The binder covered a largely helical surface of a flowering-plant 3-hydroxyisobutyryl-CoA hydrolase, where hydrophobic side chains lay among charged ones, along with neighboring loops. Nothing here was measured: structures and binding effects alike are computational predictions.

Target sequence: MNRVEIINKCFSRKTVEEILSSLEEEMETGTDKWIVEAISSLKSASPTSLKITLRSIREGRVLKLEHCLSREFTLCRHFMRRTVNNDFYEGARAMLIDKDKKPKWEPPQLWQVSEEMVDRFFAEAEDDDEWENLHLPNRSGLSNPMKPKL

Starting minibinder, 94 residues: MKTFIVYDDDGDKKTLTFPDPNMTVKLTLEVDDDGNYVLELKLTVYDDDGNPLYVKVKKTVYDDDDDGYKVTYEFYDDDDDFFYFFFFFFFFFH

Backbone model:
Amino acid sequence: MNRVEIINKCFSRKTVEEILSSLEEEMETGTDKWIVEAISSLKSASPTSLKITLRSIREGRVLKLEHCLSREFTLCRHFMRRTVNNDFYEGARAMLIDKDKKPKWEPPQLWQVSEEMVDRFFAEAEDDDEWENLHLPNRSGLSNPMKPKL
Amino acid sequence: MKTFIVYDDDGDKKTLTFPDPNMTVKLTLEVDDDGNYVLELKLTVYDDDGNPLYVKVKKTVYDDDDDGYKVTYEFYDDDDDFFYFFFFFFFFFH
Repeated sequence: MNRVEIINKCFSRKTVEEILSSLEEEMETGTDKWIVEAISSLKSASPTSLKITLRSIREGRVLKLEHCLSREFTLCRHFMRRTVNNDFYEGARAMLIDKDKKPKWEPPQLWQVSEEMVDRFFAEAEDDDEWENLHLPNRSGLSNPMKPKL
Repeated sequence: MKTFIVYDDDGDKKTLTFPDPNMTVKLTLEVDDDGNYVLELKLTVYDDDGNPLYVKVKKTVYDDDDDGYKVTYEFYDDDDDFFYFFFFFFFFFH
């Protein structure tokens, strides 16, 4: 089975846990280095971030680009404001500041991340004034040049 | 609290405030000269000795052929740890 066939098989699974299990099964039948690296990456990344990322990719298939960008800002805000957990700053501490490469994720395991916890990252912030001031830039080509009139 | 500034192409600012003594974060969304959306995250992180590390990732979204689009990422300060950090937190979208 070539790499594209393995990717389609494993990453079509519904949950991050099922994706990881499928990759581990493929590793037992082969020794492809990219599979080992993928498993290592999934096990070391923030469990919360992994579940958020999977949901974002899947929902993004049916969203217009501007909605996807707005949602990315919502996700970033929740990470940076520590609305749910501290994983953004712990990742930066472990990887960029202290460089110990031993982040202590909250929660530490995939099965401990509930759908309710993930939902909080996609929720619009209660500080709507900051959200309401966010305007996506206009695509060029449709605006008239300025025509000053008093 | 520390304030993060988000800019649109018209210069309108969105202020996001995050308390962290060891890091500053600036998130920017704009449209480039070619009409593509550009999302940019800039970090200044300080080690225990107070030395700054400046890192940036720039995501450009090209939407010019059909209902699909292309995404590119440009990393400034090519540290593998920075690359890994960002792919699992901010730019694993769409």

The starting design was the initial running best, and each mutant was made from and compared with the running best of the time.

L39F+H94F left computed binding about the same and was not kept. Binder position 39 traded target Phe73 for Leu69, while terminal position 94 left target Cys68 and only grazed Glu72. The new rings seemingly relocated contacts without strengthening the interface.

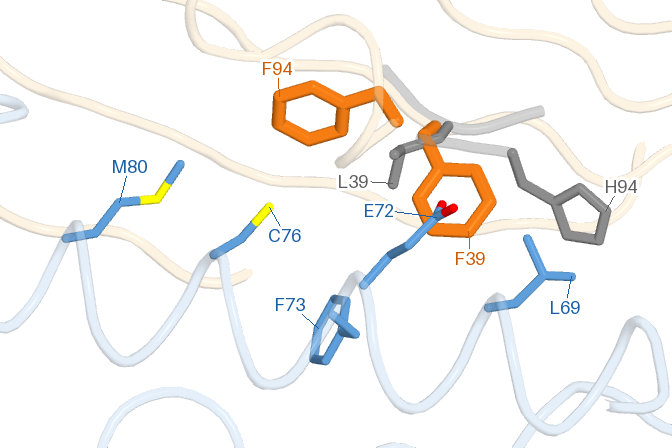
L39F+H94F near target Leu69, Glu72 and Phe73, with old side chains gray, new ones orange and target residues blue. Throughout, dashed lines are the polar contacts of just the one model drawn; the discussion ignores those that don't recur across predictions.

F82Y+F92V also made little difference to predicted binding and was set aside. Binder residue 82 lost its hold on target Leu96, and the small valine only brushed the target where Phe92 had rested on target Thr53 and Ile57. The pose shifted, and binder Val55 took up Leu96, perhaps compensating.

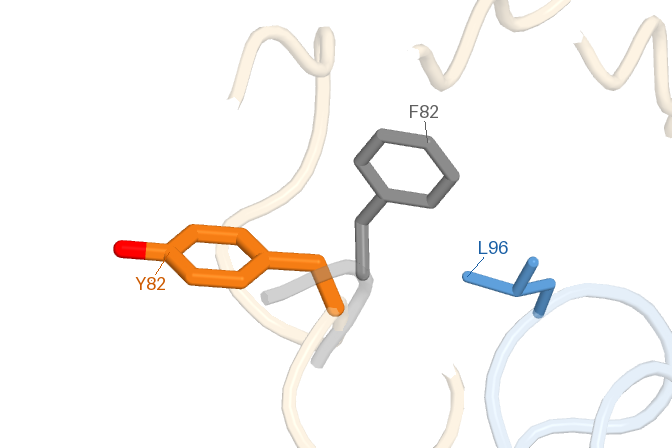
F82Y beside target Leu96.

The L16F mutant was predicted to bind about as well as the running best, which stayed in place. As the pose moved, this strand residue exchanged target Arg77 for Phe73, suggesting that either hydrophobic side chain could be accommodated.

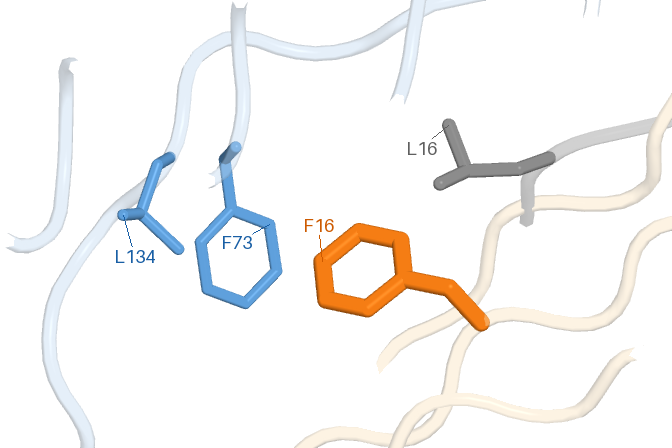
L16F with target Phe73 and Leu134.

D63F was predicted to bind more tightly and became the running best. Binder Asp63 had formed a salt bridge with target Arg139, whereas the phenylalanine lay against both that arginine and target Leu65. Covering nonpolar surface may have been worth more than an ion pair competing with water.

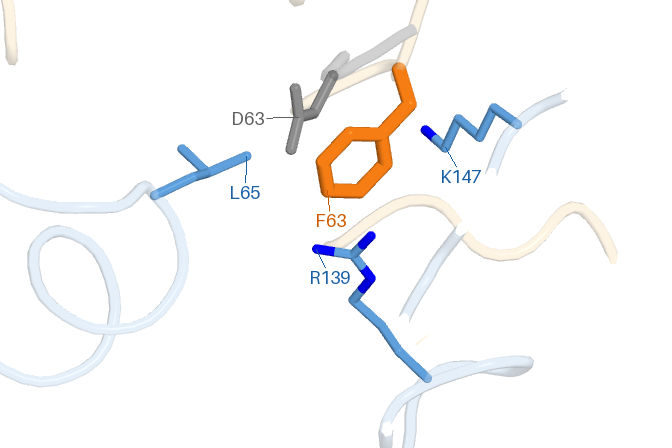
D63F with target Leu65, Arg139 and Lys147.

With L27V+F88Y, computed binding went down, and the pair was dropped. Both positions kept their target partners: Phe73, Cys76 and Met80 for residue 27, and Ser41 and Ala45 for residue 88. However, binder Leu41 lost target Met80 and Phe88. The shorter valine may have loosened the sheet's fit, though neither swap was tested alone.

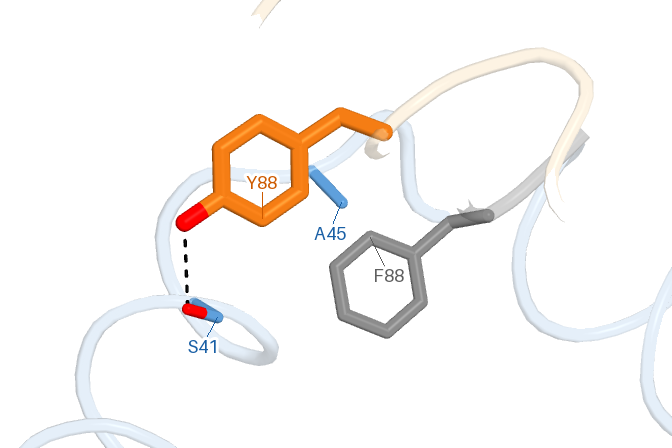
F88Y beside target Ser41 and Ala45.

F18H+L27V was a far poorer predicted binder. Binder Phe18 had spanned target Arg77, Met80 and Arg81, while histidine met target Tyr89 instead, in a shifted pose. Valine again kept the leucine's partners, but the salt bridge from binder Asp20 to target Arg82 broke. A smaller, more polar ring plausibly suited the methionine and the arginines' hydrocarbon stems less well.

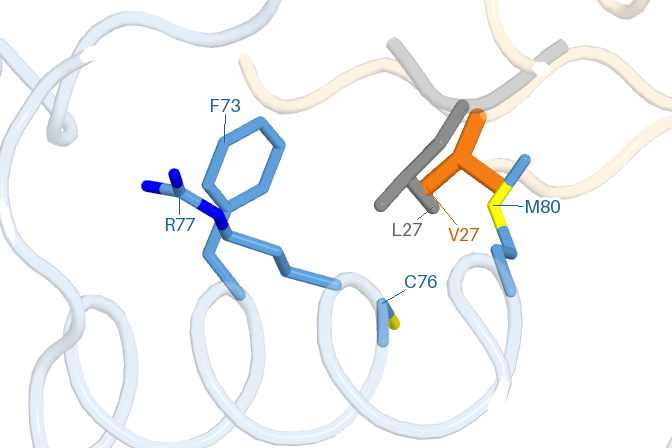
L27V among target Phe73, Cys76, Arg77 and Met80.

L41M+F86Y was predicted to bind much more weakly. Binder residue 41 kept target Met80 but lost Phe88, as did its strand neighbor Leu43. Position 86, previously without a stable partner, reached target Ser44 and Trp105, yet the pose moved and binder Asp79 lost its salt bridge to target Lys99. Either swap could have caused the disruption.

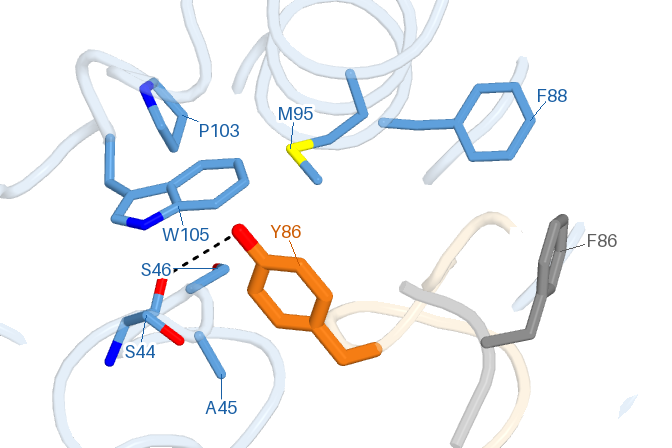
F86Y with target residues including Ser44, Phe88 and Trp105.

Computed binding went up with F88Y+F90P, and both swaps were carried forward. In a shifted pose, binder residue 88 left target Ser41 and Ala45 for Ser44, Gly91, Met95, Pro103 and Trp105, adding a backbone-to-backbone hydrogen bond with target Ser46. Binder Phe90 had only skimmed target Cys76, whereas proline sat against target Ala45 and Thr53. Binder Phe91 also gained a backbone hydrogen bond to that threonine. Since F88Y had not produced this arrangement earlier, the proline may have shaped the backbone so that the tyrosine could settle there.

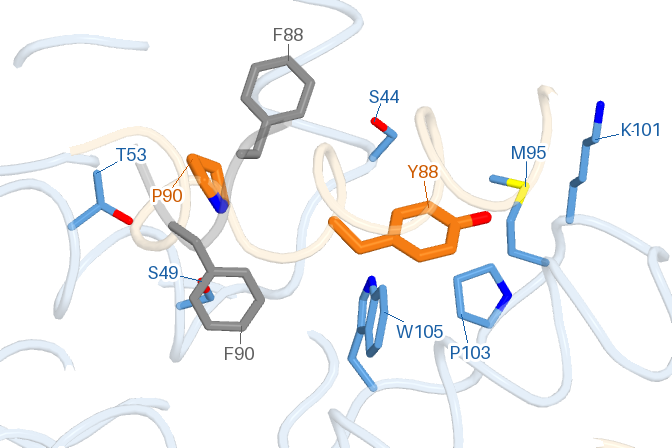
F88Y+F90P with target Ser44, Thr53, Met95, Pro103 and Trp105.

F85A was predicted to bind far worse. From the binder's helix, Phe85 had covered target Phe88, Gly91, Ala92, Met95 and Leu96; alanine reached only the last two. The target's small glycine and alanine probably left room for a ring that a methyl group could not fill.

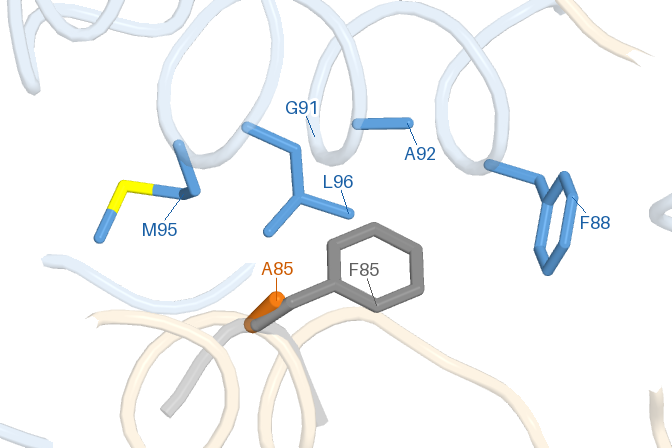
F85A facing target Phe88, Gly91, Ala92, Met95 and Leu96.

F75I+F92L was a better predicted binder and took over as the running best. Binder position 75 had no lasting target contact before or after, and Leu92 only grazed target Cys76, where phenylalanine had engaged both Cys76 and Phe88. Elsewhere, binder Leu43 gained target Leu96, while binder Asp81 lost a salt bridge to target Lys99. The contacts did not readily explain the improvement.

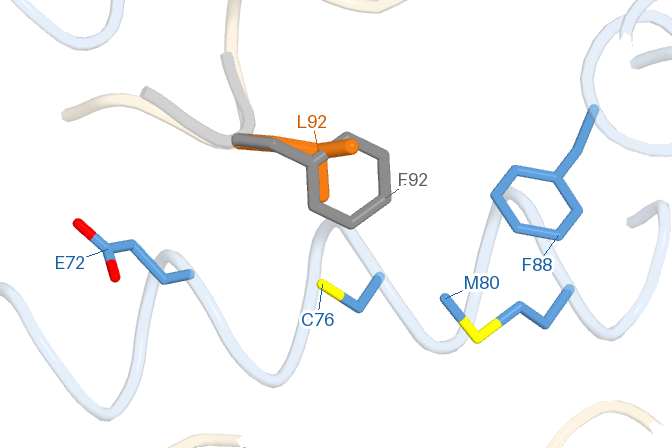
F92L near target Glu72, Cys76, Met80 and Phe88.

K14R+N22R lowered computed binding. Binder residue 14 gave up its faint contact with target Leu134 and His135, while residue 22 went from brushing target Ile97 to resting on it. Binder Phe18 also lost target Arg81, which may have outweighed that gain.

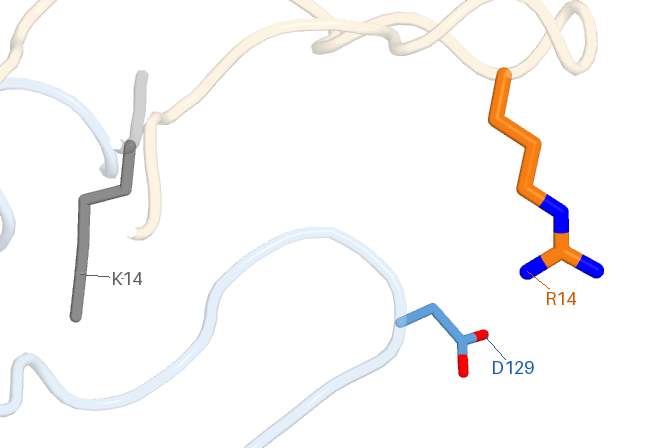
K14R with target Asp129.

For L16P, predicted binding was much weaker. The leucine had lain against target Phe73 and Arg77, but proline held neither, and the pose shifted. Unlike the tolerated phenylalanine, proline lacks both reach and a backbone amide hydrogen, so it likely disturbed the strand as well as the packing.

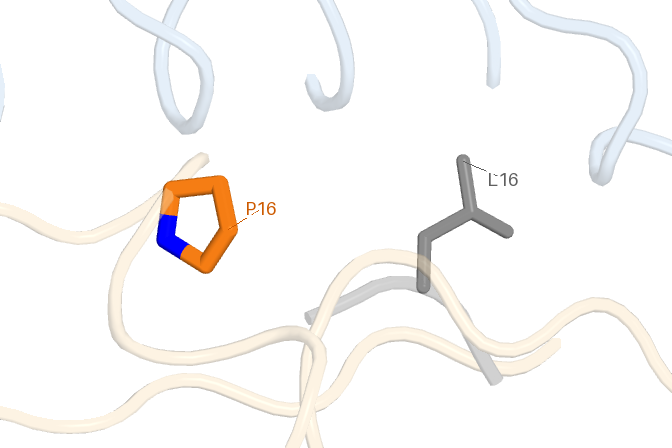
L16P, with no target residue near enough to draw.

D81N+Y84D was predicted to bind worse. Both positions kept their contact with target Met95, faint at 81 and firmer at 84, while binder Phe82 lost target Lys99. Aspartate is plausibly a poorer neighbor for methionine than an aromatic ring, but the swaps were not separated.

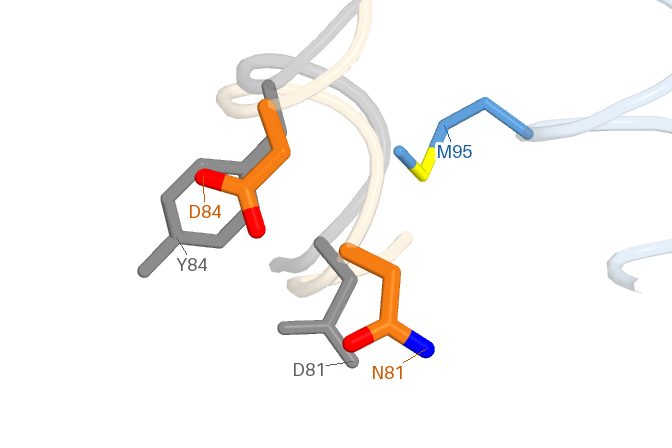
D81N+Y84D beside target Met95.

Computed binding fell sharply with F89L. Binder Phe89 had nestled among target Ser46, Phe79, Asp87, Phe88 and Trp105, whereas leucine found no stable partner, and nearby binder Phe82 and Tyr88 lost contacts too. Hydrophobicity alone was apparently not enough for this aromatic pocket.

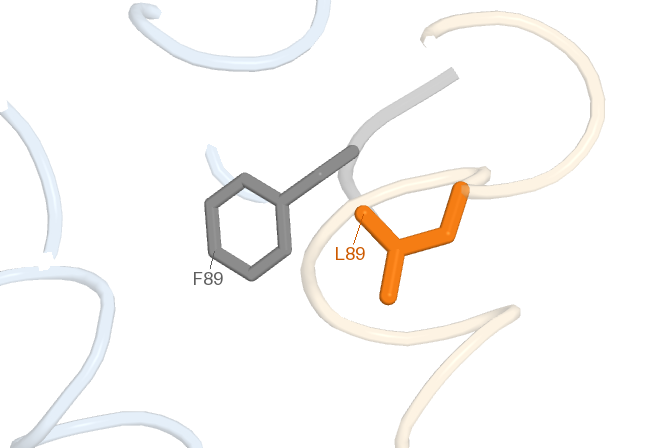
F89L, with no target residue within drawing distance.

F18H+K59R was a much poorer predicted binder. Arginine preserved the salt bridge from binder position 59 to target Glu72. Histidine only skimmed target Met80 and Tyr89, where phenylalanine had pressed on Met80 and Arg81, and the pose shifted. Two large losses involving F18H pointed to the histidine, although it never appeared alone.

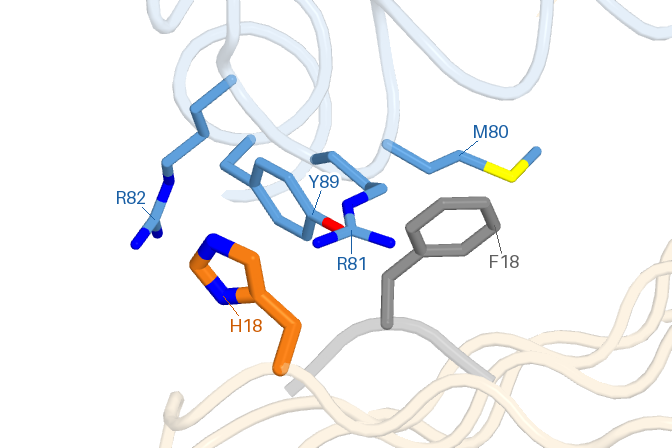
F18H near target Met80, Arg81, Arg82 and Tyr89.

The overall best design carried D63F+F75I+F88Y+F90P+F92L. It was predicted to bind far more tightly than the start, with a confidently modelled interface.

Final sequence: MKTFIVYDDDGDKKTLTFPDPNMTVKLTLEVDDDGNYVLELKLTVYDDDGNPLYVKVKKTVYFDDDDGYKVTYEIYDDDDDFFYFFFYFPFLFH

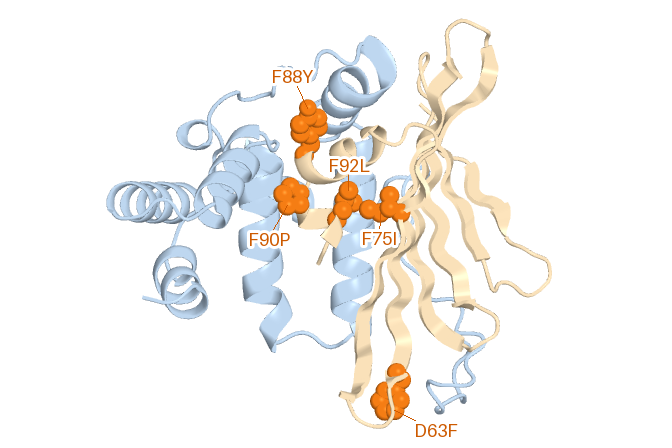
The final complex, with the target pale blue, the binder pale orange and side chains that differ from the start as orange spheres.

The predictions favored large aromatic side chains at three binder positions: Phe85 over target Gly91 and Ala92, Phe89 among target Phe79, Phe88 and Trp105, and probably Phe18 against target Met80 and Arg81. They favored a hydrophobic sheet face, with binder Leu16, Leu27 and Leu41 covering the patch around target Phe73, Met80 and Phe88. Binder Tyr88 and Pro90 were favored as a pair, bringing backbone hydrogen bonds to target Ser46 and Thr53. Phenylalanine was preferred to aspartate at binder position 63, although its contacts did not persist in the final model. Salt bridges from binder Asp20, Lys59 and Asp79 to target Arg82, Glu72 and Lys99 accompanied this packing. The predictions argued against shrinking the aromatic anchors or putting proline at binder position 16 and, less certainly, against shortening Leu27, replacing Leu41 with methionine, or making positions 18 and 84 more polar.